# Editing an antibody Fv against a Burkholderia DUF2844 protein

The starting design is an antibody Fv that lies across several strands and adjoining loops of a DUF2844 domain-containing protein from Burkholderia pyrrocinia. All structures and outcomes here are computed predictions, untested by experiment.

Target sequence: MRISYLCRAAIIAVLAHASASHAHLGGNVSSVNTDQSVLRATRMTESAQRYTIHQMTLPRGTLVREYVSPAGVVFGVSWHGPVMPNLKQILGSYSTEAGNGAKAFREKYPGLGPVLVANSNLSMVTAGHMGGYVGHAFLRQSMPAGVTGRDIK

Starting design: VH: QVQLVQSGAEVKKPGASVKVSCRASGYIAEFDIISWVRQAPGQGLEWMGWILINYDITDYSQKLQGRVTMTTDTSTNTVYMELRTLQSDDTAVYYCARIAFILRDGDVHLAMDVWGQGTTVTVSS VL: DVVMTQSPLSLPVTLGQPASISCRSSQSLKRKYGEPQLNWFQQGPGQSPRRLIYKVSNRASGVPDRFSGSGSGTDFTLKISRVEAEDVGVYYCMQTQYFPPTFGGGTKVEIK

The two are predicted to dock like this:
């Protein structure tokens, strides 16, 4: 009996770990511990009126903030610091859309200036140069009432 | 039509700080940027940095990094530029200027068009 | 930083005569797609700058057609076909293609 259930349990455990490791833009952060481990970060949690902030400090000092709605959805992320964070990790399934948008933007406006990616749902700004990187990304359709992109900083 | 209205002239002593305001009127697009540019007496234009009005995301010239801070008040669409630890060579006219990013047809378009009237800052003993 | 070099630094002109201002960048502004992000501004005495030309050759709203821009790569030119009294002031080129944005040193246009 349990060989088939063990295979299904392994698949379920893998899927559960994959779900728990989706503490990234658009994911559920009921367990932020997986992201903290992958990023090798120290973590603080702050509660605001309309969302919760999980701030992670990466080993080289970059701050990453994940903004979580009352429904448990990561609707926003921000970063500030000397080293670019792993954007593939923190943007999750939106990383391809953001990357394609950033490539298209840079072909139109080459250089080291800000990169803007925006559509009806995803908004991303990334900026910075030597010694300081800054940016944020958020999902317009997942934002709690009264929350704007300005809050994601 | 967007107009940029800056605060009045300032006289400061070395070591002080100055905070210049730039209020944007009219339509403000999501990604509109205010750049700050200064001009010392008899000199050309020097770019200082920019801020996204709606997001408080900034980038500063390396020369001024650590001495300049730009902030916004979205309730009044006002941008502030604060320059600290003033010296005599910071004497200049300080301009804010808009760089508009317009989302159109799923793409972002740059438009650069509007300058404030300038704010004279004099740093003297 | 991209250095923008203008010439001449001073340009006395007779009313009704043409004027030409050169701007050279320390790096090519050539792009795979689209036009270089090269702008021209005019600053009248005691005034803030105003944009004349964007993307090399496009006149900003309200700019007379006696102003024209041209160039590519590292070499750009602003022309005034017939100088009028209100054209006095300092003219600046500016690139916004590479961070940080940088200005030319200016060309002062004066009558006679």
């Amino acid at each position: 009996m349990r060989i088939s259930y063990l295979c299904r349990a392994a698949i379920i455990a893998v899927l559960a770990h994959a779900s728990a490791s989706h503490a990234h833009l658009g994911g559920n952060v009921s367990s932020v511990n997986t992201d903290q481990s992958v990023l090798r970060a120290t973590r603080m949690t702050e509660s605001a009126q309309r969302y919760t902030i999980h701030q992670m400090t990466l080993p080289r000092g970059t701050l990453v903030r994940e903004y979580v709605s009352p429904a448990g959805v990561v609707f926003g992320v921000s970063w500030h610091g000397p080293v670019m964070p792993n954007l593939k990790q923190i943007l999750g399934s939106y990383s391809t859309e953001a990357g394609n948008g950033a490539k298209a933007f840079r072909e139109k406006y080459p250089g080291l200036g800000p990169v803007l990616v925006a559509n009806s749902n995803l908004s991303m700004v990334t900026a910075g140069h030597m010694g300081g990187y800054v940016g944020h990304a958020f999902l317009r359709q997942s934002m709690p009432a009264g929350v704007t992109g300005r809050d994601i900083k | 039509q967007v107009q940029l209205v800056q605060s009045g002239a300032e006289v400061k002593k070395p070591g002080a700080s100055v905070k210049v305001s730039c209020r944007a009127s009219g339509y403000i697009a999501e990604f509109d940027i205010i750049s700050w540019v200064r001009q010392a007496p008899g000199q050309g234009l020097e770019w200082m940095g920019w801020i996204l009005i709606n997001y408080d995301i900034t980038d500063y010239s390396q020369k001024l990094q650590g001495r300049v801070t730009m902030t916004t008040d979205t309730s009044t669409n006002t941008v502030y530029m604060e320059l600290r630890t003033l010296q005599s060579d910071d004497t200049a006219v300080y301009y804010c200027a808009r760089i508009a990013f317009i989302l159109r047809d799923g793409d972002v378009h740059l438009a650069m068009d509007v300058w404030g009237q300038g704010t004279t800052v004099t740093v003297s003993s | 930083d991209v250095v923008m070099t203008q010439s001449p630094l001073s340009l006395p002109v007779t009313l009704g005569q043409p004027a030409s201002i050169s701007c050279r960048s320390s790096q090519s502004l050539k792009r795979k797609y689209g036009e270089p992000q090269l702008n021209w501004f005019q600053q009248g005495p005691g005034q803030s700058p105003r944009r004349l030309i964007y993307k090399v050759s496009n006149r900003a709203s309200g700019v007379p057609d006696r102003f024209s821009g041209s160039g590519s790569g590292t070499d750009f030119t602003l022309k005034i076909s017939r100088v009028e009294a209100e054209d006095v002031g300092v003219y600046y080129c500016m690139q916004t293609q590479y961070f940080p944005p940088t200005f030319g040193g200016g060309t002062k246009v004066e009558i006679k």

Binder residues carry H: for the heavy chain or L: for the light chain, and unprefixed residues belong to the target. Numbering runs sequentially along each chain, following no antibody scheme.

The heavy chain covers the strands: H:Phe31, H:Leu52 and H:Ile57 gather around Val125, H:Phe101 rests on Leu116, and H:Trp50 meets Ala127 and the loop residue Pro114. Salt bridges join H:Glu30 to Arg140, H:Asp56 to Arg150 and H:Asp107 to Lys108. The light chain mainly holds the loop from Pro110 to Gly113.

## Round 1: H:His109→Glu

Does predicted binding get worse or better with H:His109→Glu? Far worse, most likely.

The histidine, in CDR-H3, only grazes Tyr109, yet the glutamate variant has no reliable modelled pose. So light a contact does not explain so large a loss. Histidine stays.

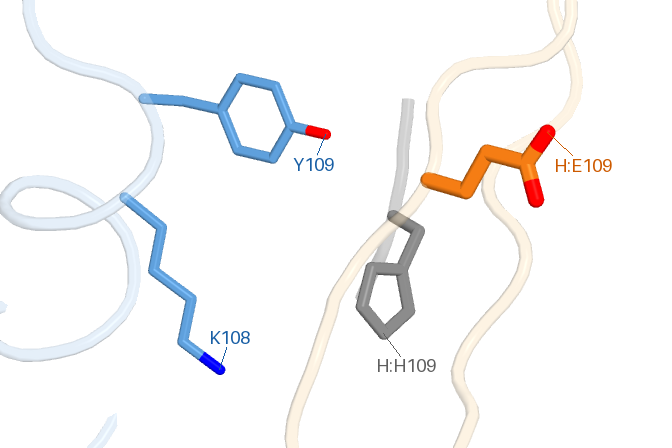
H:His109→Glu beside Lys108 and Tyr109, with the old side chain gray, the new one orange and target residues blue. The close-ups each come from a single predicted structure, whose polar contacts are dashed; the text goes by what most predictions agree on, which may be fewer bonds.

## Round 2: L:Phe99→Ile

Is the L:Phe99→Ile variant worse at binding than the best design so far? Yes, it is predicted to be worse.

This CDR-L3 phenylalanine lies against Leu112, Gly113 and His129. With isoleucine, the binder's placement becomes uncertain. Both residues are hydrophobic, so a flat ring may suit this surface better than a short, branched chain. The edit is dropped.

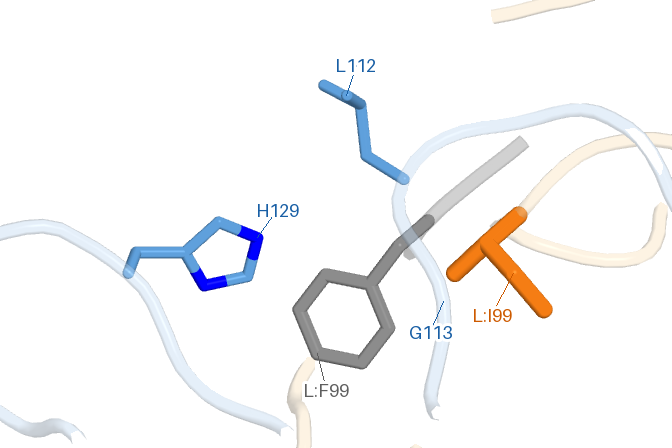
L:Phe99→Ile with the target's Leu112, Gly113 and His129.

## Round 3: H:Phe101→Leu

Is H:Phe101→Leu better, worse or a tie? Worse, by prediction.

The phenylalanine reaches from CDR-H3 to Leu116, while the leucine variant cannot be positioned with confidence. Leucine keeps the nonpolar character but offers less reach and surface, and perhaps underfills the space. Phenylalanine remains.

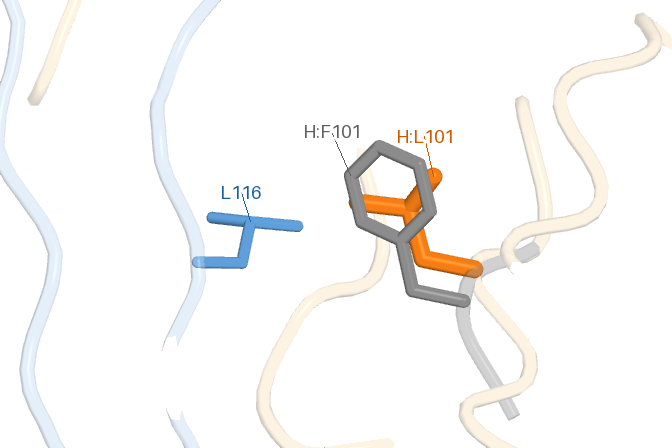
H:Phe101→Leu next to the target's Leu116.

## Round 4: H:Leu52→Gly

Is H:Leu52→Gly positive, negative or null for predicted affinity? Strongly negative, most likely.

This CDR-H2 leucine helps cover Val125, and without it no dependable pose emerges. Glycine has no side chain, so it probably leaves a gap in the hydrophobic cluster and may also loosen the loop. Leucine is kept.

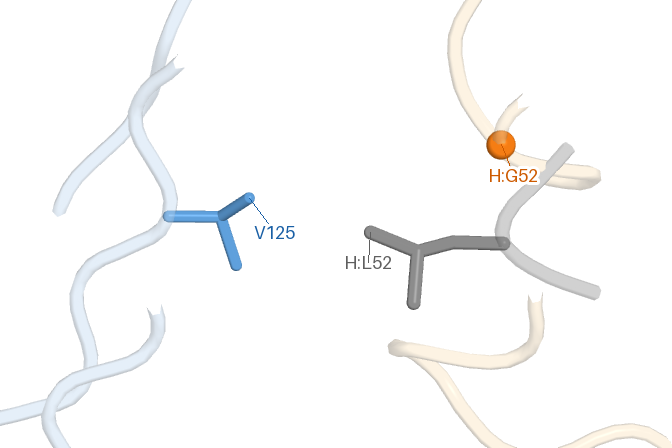
H:Leu52→Gly beside the target's Val125.

## Round 5: H:Ile57→Leu/L:Phe99→Trp

Does H:Ile57→Leu/L:Phe99→Trp give better affinity than the best design so far? No, its predicted affinity is far poorer.

H:Ile57, in CDR-H2, sits against Val125, Val134 and His136, and L:Phe99 against Leu112, Gly113 and His129. The new contacts cannot be read reliably. Leucine's shifted branch or tryptophan's larger ring could disturb the fit, but the paired edits do not show which. Neither is kept.

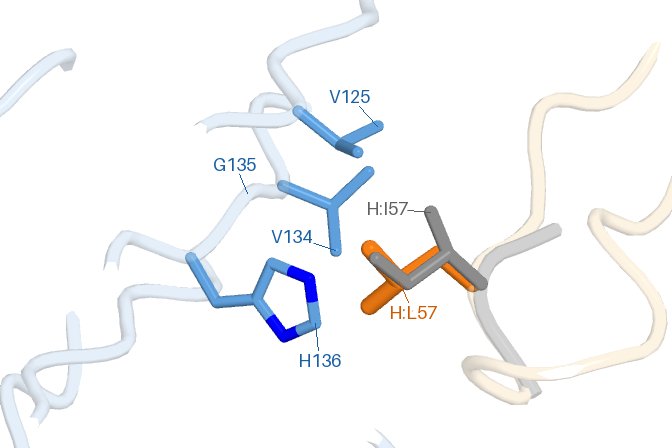
H:Ile57→Leu among the target's Val125, Val134, Gly135 and His136.

## Round 6: H:Phe31→Gln/H:Leu110→Phe

Does H:Phe31→Gln/H:Leu110→Phe leave affinity intact? No, computed affinity drops sharply.

H:Phe31 in CDR-H1 covers Leu116, Ala118 and Val125, while H:Leu110 in CDR-H3 leans on Tyr109. The variant finds no convincing pose. A polar amide plausibly suits that nonpolar patch poorly, though added bulk near Tyr109 could also be responsible. Both edits are discarded.

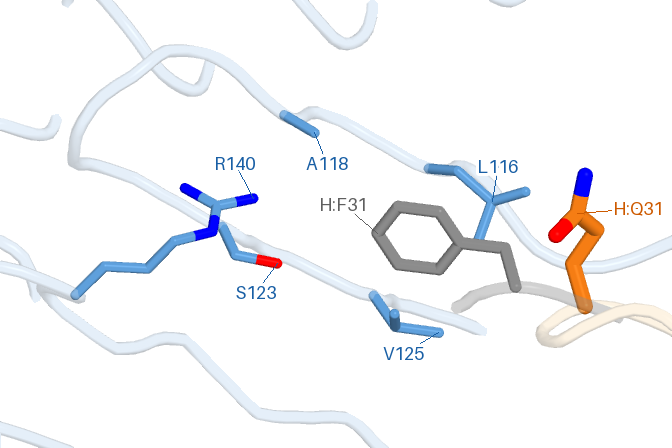
H:Phe31→Gln with the target's Leu116, Ala118, Ser123, Val125 and Arg140.

## Round 7: L:Thr96→Asn

Is binding expected to get worse or better with L:Thr96→Asn? Better, most likely.

The CDR-L3 threonine makes no lasting contact with the target, whereas asparagine brushes Leu112. Elsewhere, H:Glu30 gains a hydrogen bond to Ser123. The direct contact is slight, so the benefit may come from loop shape: asparagine lacks threonine's branch next to the backbone and allows more conformations. The edit is carried forward.

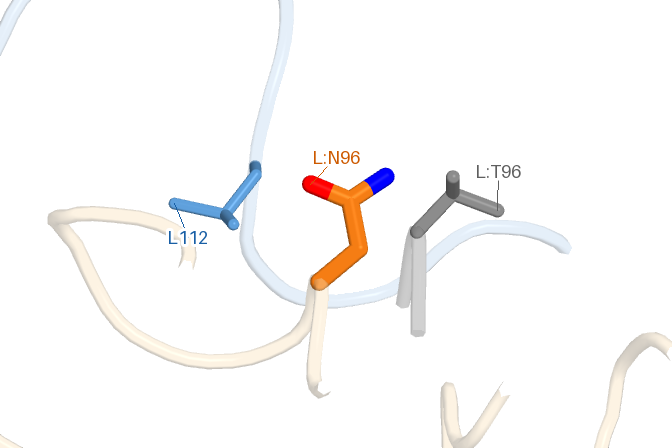
L:Thr96→Asn near the target's Leu112.

## Round 8: L:Gln97→Thr

Does the L:Gln97→Thr variant bind worse than the best design so far? Yes, it is modelled as worse.

This CDR-L3 glutamine now skims Pro110, Gly111 and Leu112. Threonine settles against Pro110, but L:Arg31 loses its own packing there, and the bond from H:Glu30 to Ser123 disappears. Those losses appear to outweigh the closer local contact. Glutamine stays.

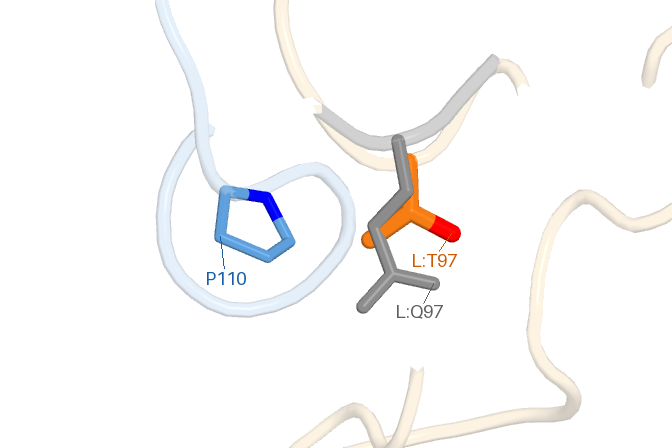
L:Gln97→Thr beside Pro110, with the old binder laid onto the new pose.

## Round 9: H:Glu30→Tyr

Which describes H:Glu30→Tyr: better, worse or a tie? Worse, by a wide predicted margin.

The CDR-H1 glutamate forms a salt bridge with Arg140 and a hydrogen bond with Ser123. The tyrosine variant has no trustworthy pose. A bulky, neutral ring cannot replace the charge pairing, which probably contributes to the loss. Glutamate is retained.

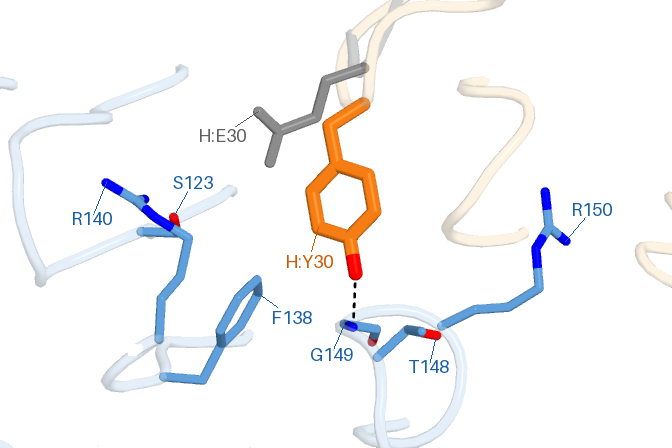
H:Glu30→Tyr with target residues including Ser123, Phe138, Arg140 and Arg150.

## Round 10: H:Ile57→Tyr

Should H:Ile57→Tyr be rated positive, negative or null for modelled affinity? Very negative, most likely.

Isoleucine fits against Val125, Val134 and His136, but with tyrosine the complex is poorly defined. A broad, rigid ring may be hard to accommodate against these strands. The edit is set aside.

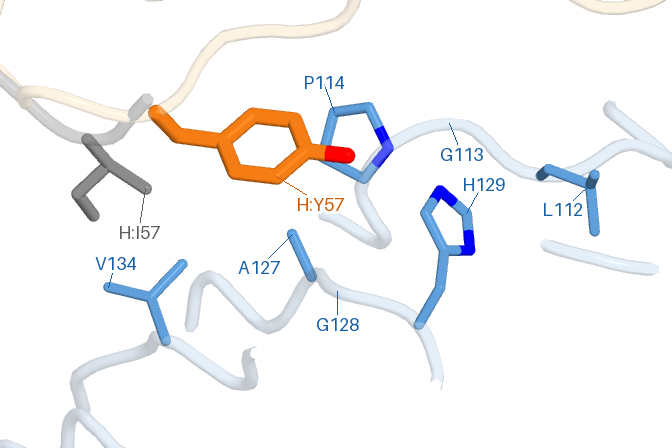
H:Ile57→Tyr with target residues including Pro114, Ala127, His129 and Val134.

## Round 11: H:Phe101→Trp

Does H:Phe101→Trp improve on the affinity of the best design so far? No, affinity is expected to be far poorer.

The phenylalanine now touches both Phe105 and Leu116, and tryptophan leaves the pose in doubt. Since the smaller leucine also loses, the site seems to select for size and shape as well as hydrophobicity. Phenylalanine stays.

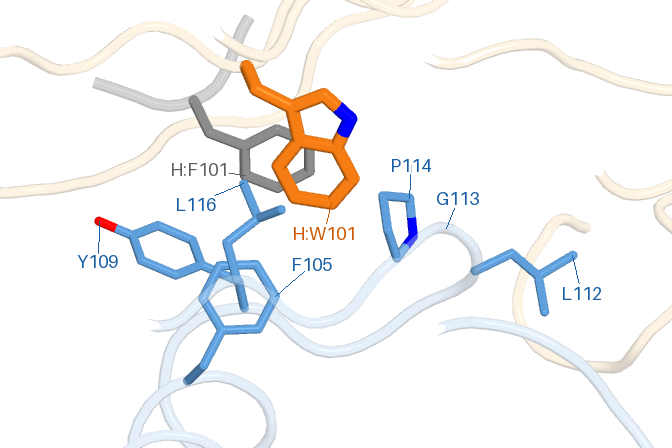
H:Phe101→Trp with target residues including Phe105, Tyr109, Pro114 and Leu116.

## Round 12: L:Asn96→Val

Is affinity intact after L:Asn96→Val? No, it is predicted to fall steeply.

Valine gives up asparagine's light touch on Leu112 and forms no stable contact of its own. H:Ile57 also loses its packing with His136, and L:Arg31 with Pro110. Valine branches next to the backbone just as threonine does, which supports the idea that this position acts through loop shape. Asparagine remains.

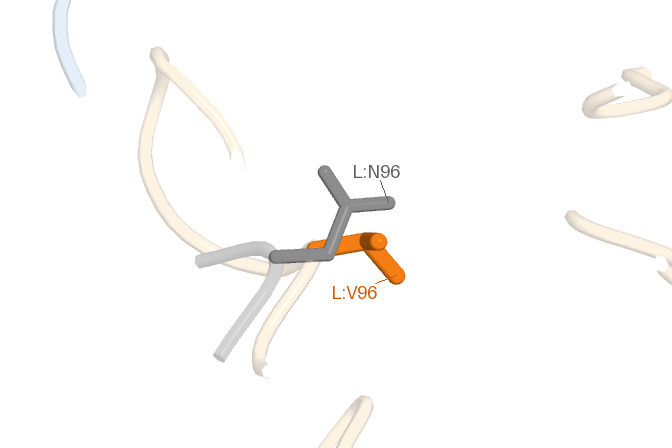
L:Asn96→Val, with the old binder laid onto the new pose and no target residue close enough to draw.

## Round 13: H:Asp59→Gly/L:Pro101→Val

Does modelled binding get worse or better with H:Asp59→Gly/L:Pro101→Val? Worse, most likely.

H:Asp59 in CDR-H2 hydrogen-bonds to His129, and L:Pro101 in CDR-L3 rests on Leu112. Neither replacement keeps a steady hold on the target. H:Leu110 also loses a backbone hydrogen bond to Tyr109, and L:Arg31 its packing against Pro110. Either edit could account for the decline, and both are dropped.

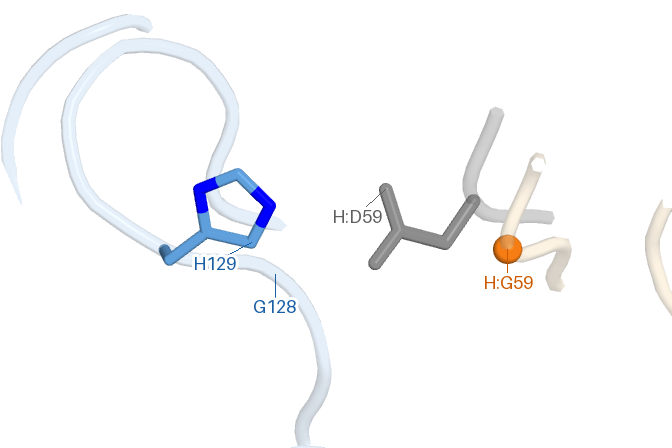
H:Asp59→Gly near the target's Gly128 and His129.

## Round 14: L:Phe99→Tyr

Is the L:Phe99→Tyr variant a worse binder than the best design so far? No, it is predicted to be better.

Tyrosine keeps the contact with His129 but not with Leu112. New packing appears between H:Leu103 and Asn119, H:Val108 and Ala118, and L:Asn96 and Gly111. Meanwhile, H:Glu30 loses its bond to Ser123, and H:Thr74 its contact with Arg150. Unlike isoleucine or tryptophan, tyrosine preserves the single aromatic ring, and the gain may come from a resettling of the wider interface. The edit joins L:Asn96 in the best design so far.

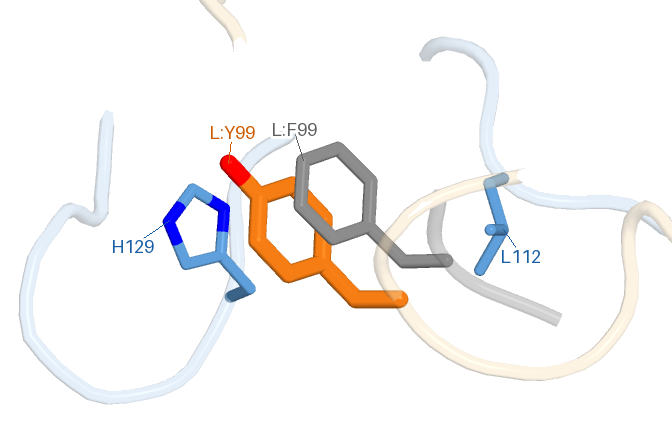
L:Phe99→Tyr with the target's Leu112 and His129.

## Round 15: H:Ile53→Leu/H:Ile57→Lys

Does H:Ile53→Leu/H:Ile57→Lys come out better, worse or tied? Better, by prediction.

Both edits lie in CDR-H2. H:Leu53 keeps the backbone hydrogen bond that isoleucine makes to Arg150. H:Lys57 gives up Val125, still lies along Val134 and His136, and adds a hydrogen bond to the backbone of Ile152. The bond from H:Glu30 to Ser123 also returns. Lysine's slender, flexible chain can pack while its amine reaches a polar partner, a plausible source of the gain, although neither edit is tested alone. Both are carried forward.

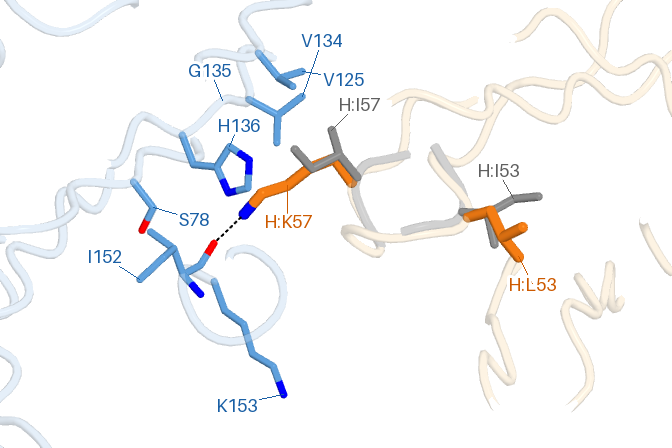
H:Ile53→Leu/H:Ile57→Lys with target residues including Val125, Val134, His136 and Ile152.

## Round 16: H:Tyr55→Phe/H:Asp56→Gly

Is H:Tyr55→Phe/H:Asp56→Gly positive, negative or null for computed affinity? Strongly negative, most likely.

In CDR-H2, H:Tyr55 contacts Val125, His136, Phe138 and Gly149. Phenylalanine trades the last two for Val134 and Gly135, and H:Leu52 picks up Pro114. Glycine removes the salt bridge from H:Asp56 to Arg150 and offers no steady contact in return. The lost charge pair is a likely cause, but the shifted ring may share the blame. Neither edit is kept.

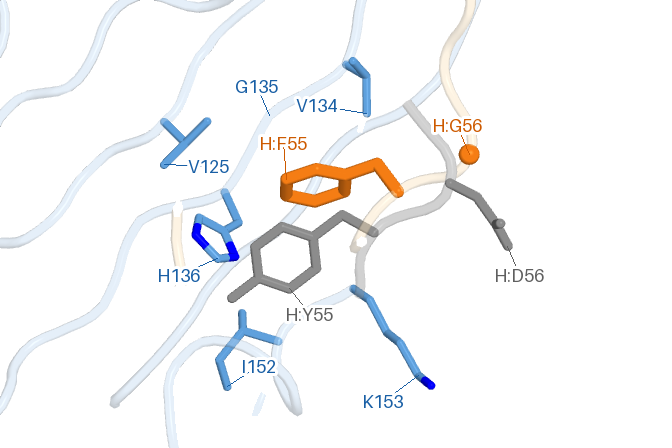
H:Tyr55→Phe/H:Asp56→Gly near Val125, Val134, Gly135 and His136, with the old binder laid onto the new pose.

## The resulting design

The best design overall comes from round 15 and carries H:Ile53→Leu/H:Ile57→Lys/L:Thr96→Asn/L:Phe99→Tyr. It is predicted to bind far better than the starting design, and its interface is modelled with confidence.

Final design: VH: QVQLVQSGAEVKKPGASVKVSCRASGYIAEFDIISWVRQAPGQGLEWMGWILLNYDKTDYSQKLQGRVTMTTDTSTNTVYMELRTLQSDDTAVYYCARIAFILRDGDVHLAMDVWGQGTTVTVSS VL: DVVMTQSPLSLPVTLGQPASISCRSSQSLKRKYGEPQLNWFQQGPGQSPRRLIYKVSNRASGVPDRFSGSGSGTDFTLKISRVEAEDVGVYYCMQNQYYPPTFGGGTKVEIK

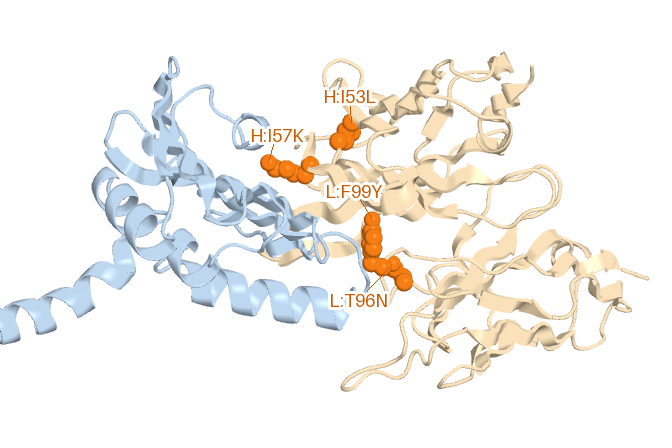
The whole final complex, with the target pale blue, the binder pale orange and the side chains that differ from the start as orange spheres.

## What this target wants from a binder

The predictions favor a closely fitted nonpolar cover over Leu116, Ala118 and Val125, supplied by H:Phe31, H:Leu52 and H:Phe101. Around it, they favor keeping the acidic residues H:Glu30 for Arg140, H:Asp56 for Arg150 and H:Asp59 for His129, along with H:Tyr55 against His136 and Phe138. The evidence for H:Phe31, H:Tyr55 and both aspartates rests on their contacts and on paired edits.

Beside Val134 and His136, the favored residue is the flexible H:Lys57, which reaches the backbone of Ile152 and is seen only together with H:Leu53. On the light chain, His129 is best met by a single aromatic ring, preferably L:Tyr99. The Gly111–Leu112 stretch suits L:Asn96, which in the final model packs against both residues and shares a backbone hydrogen bond with Leu112.

The predictions argue against tryptophan or leucine in place of H:Phe101, tyrosine in place of H:Lys57 or H:Glu30, glycine in place of H:Leu52, and glutamate in place of H:His109. They also disfavor the side chains branched next to the backbone that are tried at light-chain positions 96, 97 and 99.